The starting design was an 89-residue helical minibinder that laid its first two helices against the Holliday junction DNA helicase RuvA from Mycoplasmopsis maculosa. None of the binders described here was made or assayed; their structures and binding effects are all predictions.

Target: MKFYYYGTVYKSKNDKIVLDVYGTGYLLNVINANNFIDKEKQKIYVYELKTGEMYGFKKYYNYLIFKSLLNVKGLQHYRAINILKQTNAFDLCKSIVEENLEKFKLWGLPTSLALKVITNLEKTAIFIIDNYINKNNELNEAQNEAQNEAQKNYNIDFNQPPFNYEE

Starting binder: MSDSEDAKSAYRSFMEVKGKKFKERREEYEEGKENGDNEAREKYLRLVKKIYRISRIMLRDLSGSLSEENVEELREFYEEMEDIIEELE

The binder's A10, I54, I57, M58 and L62 covered a patch built around the target's L101, T111, S112 and L115. Salt bridges ringed it, joining the binder's D6, K18, R60 and D61 to the target's K116, E99, E102 and K105, respectively. Binder D61 also hydrogen-bonded to target T111, and binder R53 to the backbone of target E99. Each new design was built on the best one so far, the baseline, and compared with it.

The first design combined S9E and Y78K, and the modelled interface improved. On binder helix 1, S9 had made no stable contact, whereas the longer, negatively charged E9 formed a salt bridge with target K116. Position 78, on helix 3, engaged the target neither as tyrosine nor as lysine. The new bridge was the visible explanation, though the edits were never separated. Both entered the baseline.

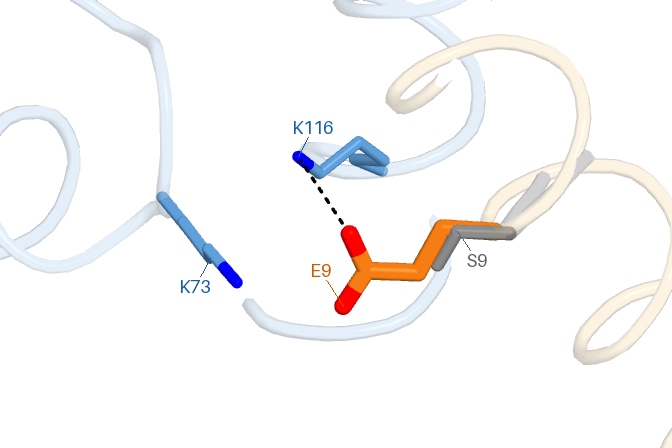
S9E near target K73 and K116, with the old side chain in grey, the new one in orange and target residues in blue. The close-ups each come from a single predicted structure, whose polar contacts are dashed; the text follows the consensus of the predictions, so the two can differ.

With I54V and L62F, both on helix 2, the modelled interface deteriorated. The binder settled into a different pose: position 54 moved from target E99 and L101 to L115, and position 62 from T111 and S112 to L101 and T111. Perhaps the rigid ring could not fit where leucine had, but either edit might have driven the shift. Neither was kept.

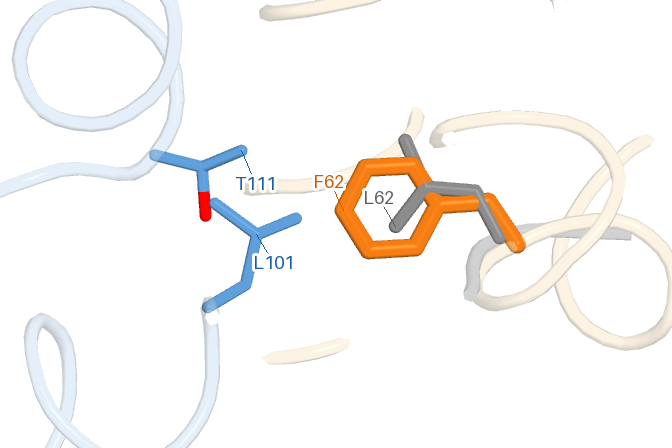
L62F with target L101 and T111, the old binder superposed on the new pose.

Pairing K18Y with I54T also made the modelled interface deteriorate. Y18 traded the lysine's salt bridge to target E99 for a hydrogen bond, and lay against E99 and T119. The smaller, polar T54 only grazed E99, L101 and L115. Binder K21 gained a salt bridge to target E122, but binder K50 lost one to E99. Leaving that glutamate without its lysine partners may have been costly, as may placing a hydroxyl beside leucines. The baseline stood.

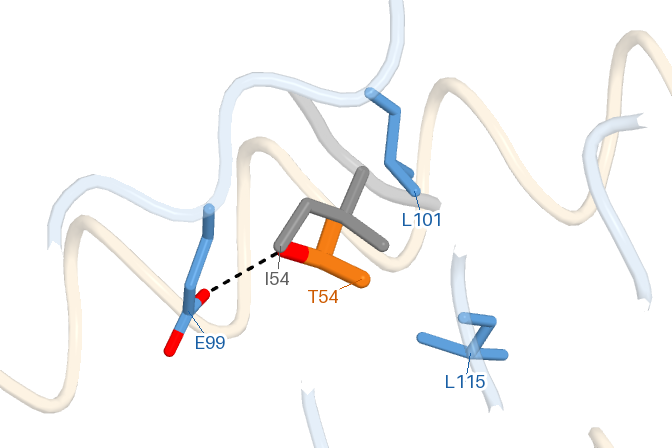
I54T beside target E99, L101 and L115.

The next design carried D6G and D61G, and the modelled interface deteriorated sharply. No reliable placement of the binder emerged, so there were no new contacts to read. In the baseline, D6 had formed a salt bridge with target K116, while D61 had rested on target T111 and hydrogen-bonded to it. Glycine removes these side-chain interactions and also tends to loosen helices. The pair was discarded.

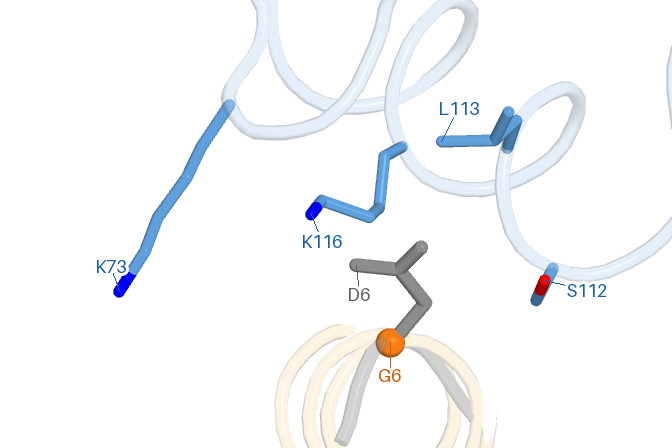
D6G near target K73, S112, L113 and K116, the variant superposed on the earlier design's pose.

A7H alone caused a large deterioration of the modelled interface. The alanine on helix 1 had just brushed target S112, and with histidine the binder's position could no longer be predicted with confidence. I would infer that the gap was too narrow for a ring. Alanine stayed.

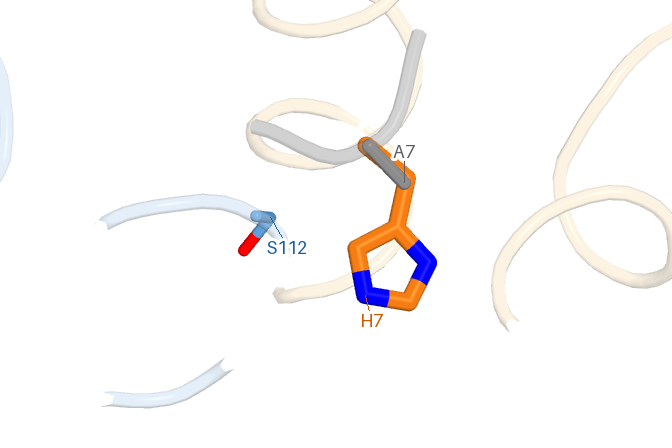
A7H next to target S112.

After A10V, the modelled interface deteriorated. Binder A10 had sat against target L115, and valine touched K116 as well, but binder E9 lost its bridge to K116 and binder L62 lost contact with target S112. The branched side chain probably wedged the surfaces apart at a point of close approach, and it was not retained.

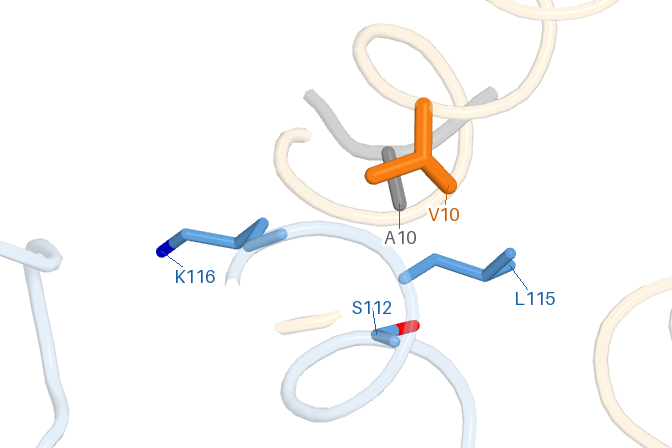
A10V among target S112, L115 and K116.

D6G together with K50R left the modelled interface essentially unchanged. G6 gave up the bridge to target K116 and barely reached S112 and K116. On helix 2, R50 kept the lysine's bridge to target E99, adding contact with E98 and a hydrogen bond to the V97 backbone. Gain and loss may have cancelled, or both may have been small. Since the binder tolerated G6 here, D61G became the likelier cause of the earlier collapse. The baseline did not change.

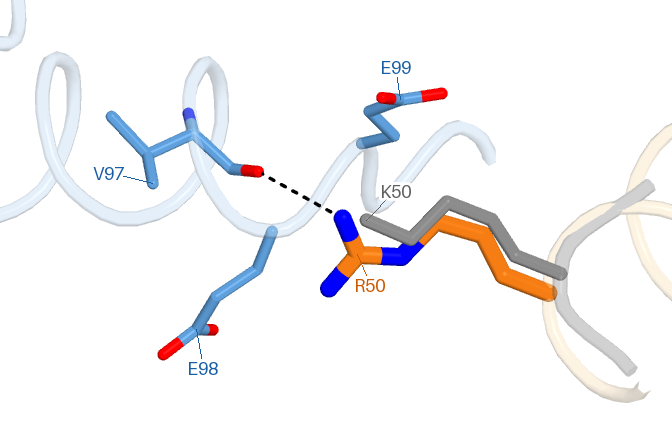
K50R alongside target V97, E98 and E99.

With F14W, the modelled interface improved. The phenylalanine on helix 1 had made no consistent contact, while the larger indole lay against target L115, plausibly covering more of that hydrophobic surface. Binder V17 now met target T119 and binder K21 bridged to target E122, although binder K50 lost its bridge to E99. W14 was carried forward.

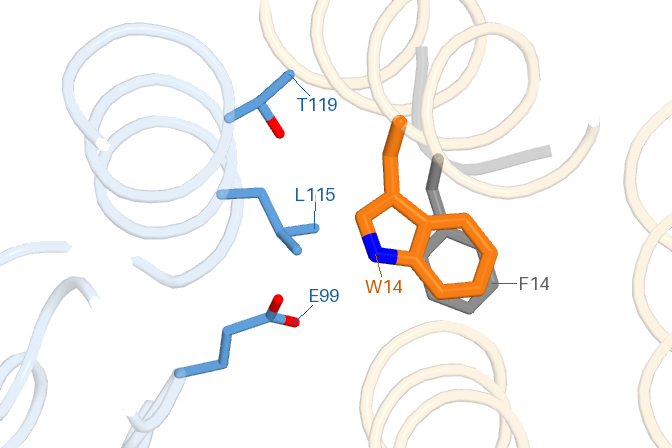
F14W with target E99, L115 and T119.

A7S made no appreciable difference to the modelled interface. Serine skimmed target S112 just as alanine had, which supported the idea that size was the trouble with histidine. The baseline kept A7.

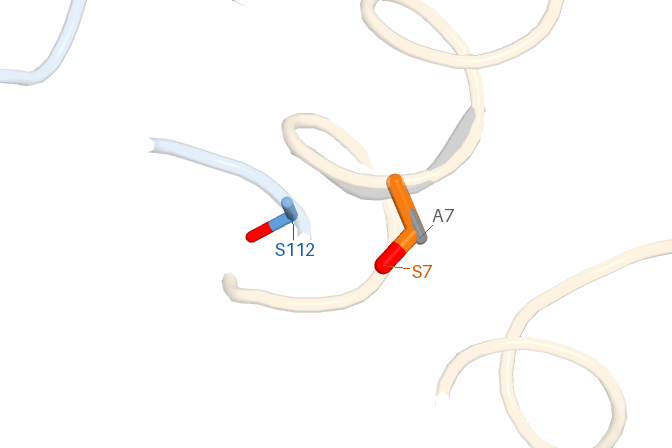
A7S next to target S112.

Tried by itself, I54V improved the modelled interface. Isoleucine had pressed against target E99 and L101; valine, one carbon shorter, only lightly touched these and L115, while binder I57 gained contact with target E102. Trimming the side chain may have let helix 2 seat better. Threonine has a similar shape but is polar, and it had come with K18Y. The result also cast suspicion on L62F in the earlier pairing, although that design lacked W14. V54 joined the baseline.

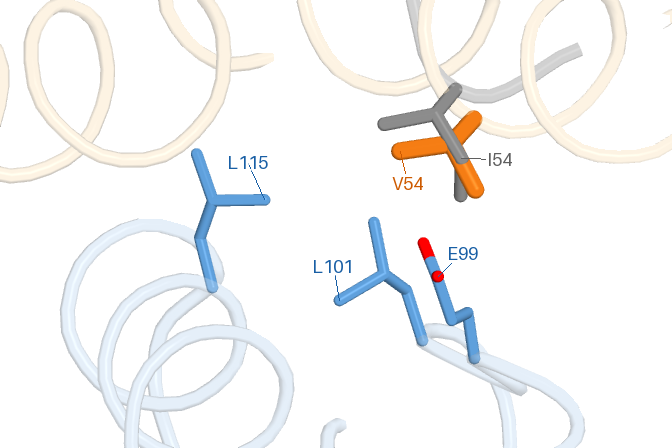
I54V beside target E99, L101 and L115.

When K50R, V54L and R60F were made together on helix 2, the modelled interface deteriorated severely. R50 kept the lysine's contacts with target V97, E98 and E99 and added a salt bridge to E99. L54 restored firm contact with E99 and L101. F60 found no lasting partner, forfeiting the arginine's bridge to target E102 even as it removed a positive charge near target K105. Binder L62 also came away from target S112. The lost bridge and the renewed bulk at 54 were both plausible causes, but neither was isolated. All three edits were dropped.

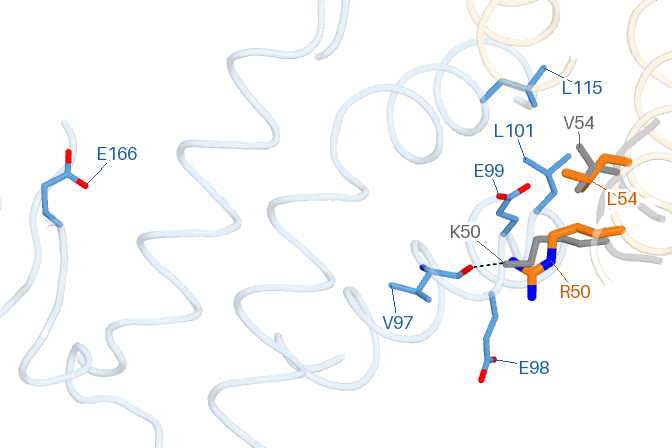
K50R and V54L with target V97, E98, E99, L101, L115 and E166.

Under R25F, the modelled interface held level. Neither arginine nor phenylalanine at this helix 1 position made a persistent contact with the target, and the edit was not adopted.

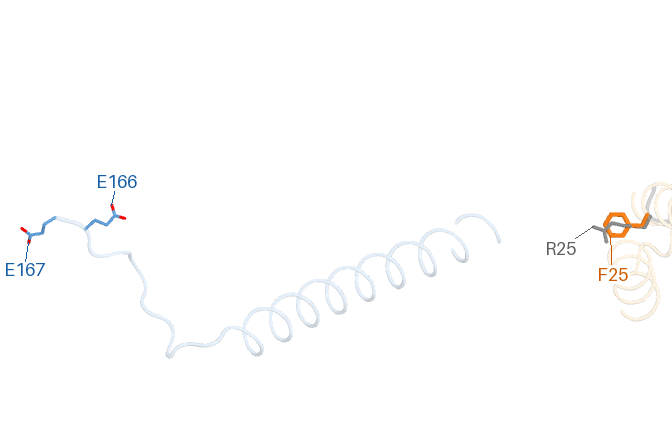
R25F with target E166 and E167.

R25M likewise left the modelled interface much as it was. The flexible methionine found no regular partner either, suggesting that position 25 lay outside the working surface. Arginine remained.

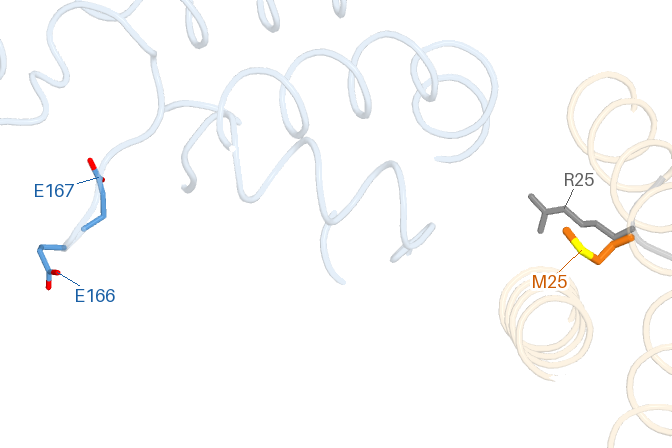
R25M with target E166 and E167.

The reversal W14F made the modelled interface deteriorate. This time phenylalanine did reach target L115, and binder V54 gained contact with target L101, but binder A10 lost contact with target K116. Merely touching L115 seemed insufficient, and the broader indole probably filled the space better. The baseline retained W14.

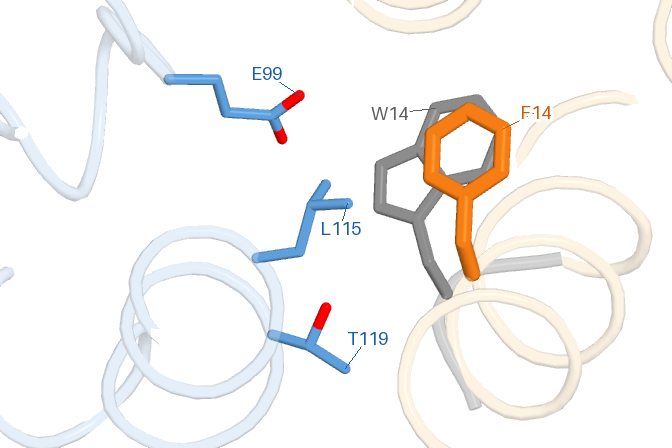
W14F with target E99, L115 and T119.

A design combining D6E, Y11V and S13Q, all on helix 1, improved the modelled interface. The longer E6 preserved the bridge to target K116 and also lay against L113. V11, like the tyrosine, only grazed target L115. Where S13 had scarcely reached target T119, Q13 rested on it and hydrogen-bonded to N120. Binder E9 lost its bridge to K116. The extra reach at 6 and 13 offered a reasonable explanation, though no single edit could be credited. All three were kept.

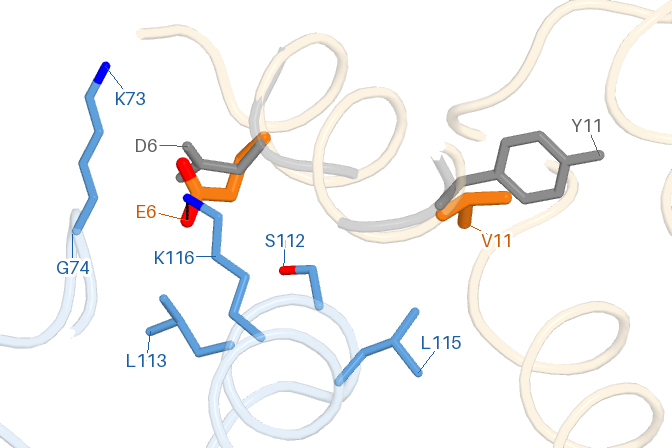
D6E and Y11V near target K73, G74, S112, L113, L115 and K116.

That design was the best of the run. It carried D6E, S9E, Y11V, S13Q, F14W, I54V and Y78K, and its confidently modelled interface was greatly improved over the start.

Final binder: MSDSEEAKEAVRQWMEVKGKKFKERREEYEEGKENGDNEAREKYLRLVKKIYRVSRIMLRDLSGSLSEENVEELREFKEEMEDIIEELE

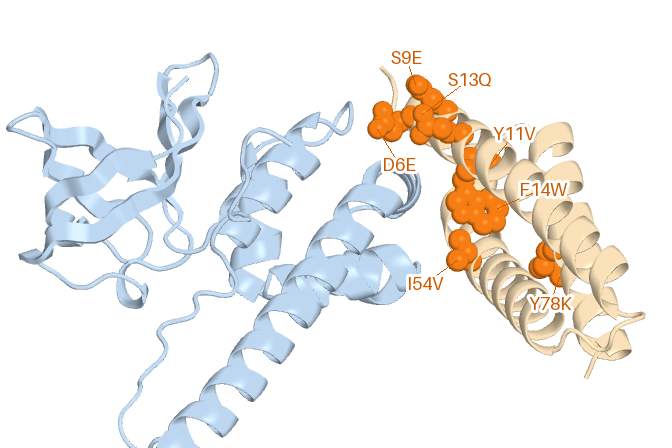
The whole final complex, with the target in pale blue, the binder in pale orange and side chains that differ from the start as orange spheres.

For this target, the predictions favoured a closely fitted hydrophobic centre over its L101, T111, S112 and L115. On the binder, that meant alanine at 10, a small residue at 7, valine at 54, and the aliphatic I57, M58 and L62. It also meant tryptophan at 14, which in the final model both covered target L115 and hydrogen-bonded to target E99. The best evidence, from single edits, was for positions 7, 10, 14 and 54.

Around that centre, the favoured design matched the target's charges and polar groups. Binder E6 paired with K116, and binder D61 with K105 and T111. The binder's basic K18, K21 and R60 met E99, E122 and E102, while its K50 and R53 hydrogen-bonded to the target backbone from V97 to E99. Binder Q13 and V17 lay over T119, with the glutamine reaching N120. These roles rested on modelled contacts and combined edits, so they were less certain, and changes at 25 brought nothing. The predictions argued against added bulk at 7 or 10 and a smaller ring at 14, and more tentatively against a large or polar residue at 54, an aromatic at 62, or removing the charged side chains at 18, 60 and 61.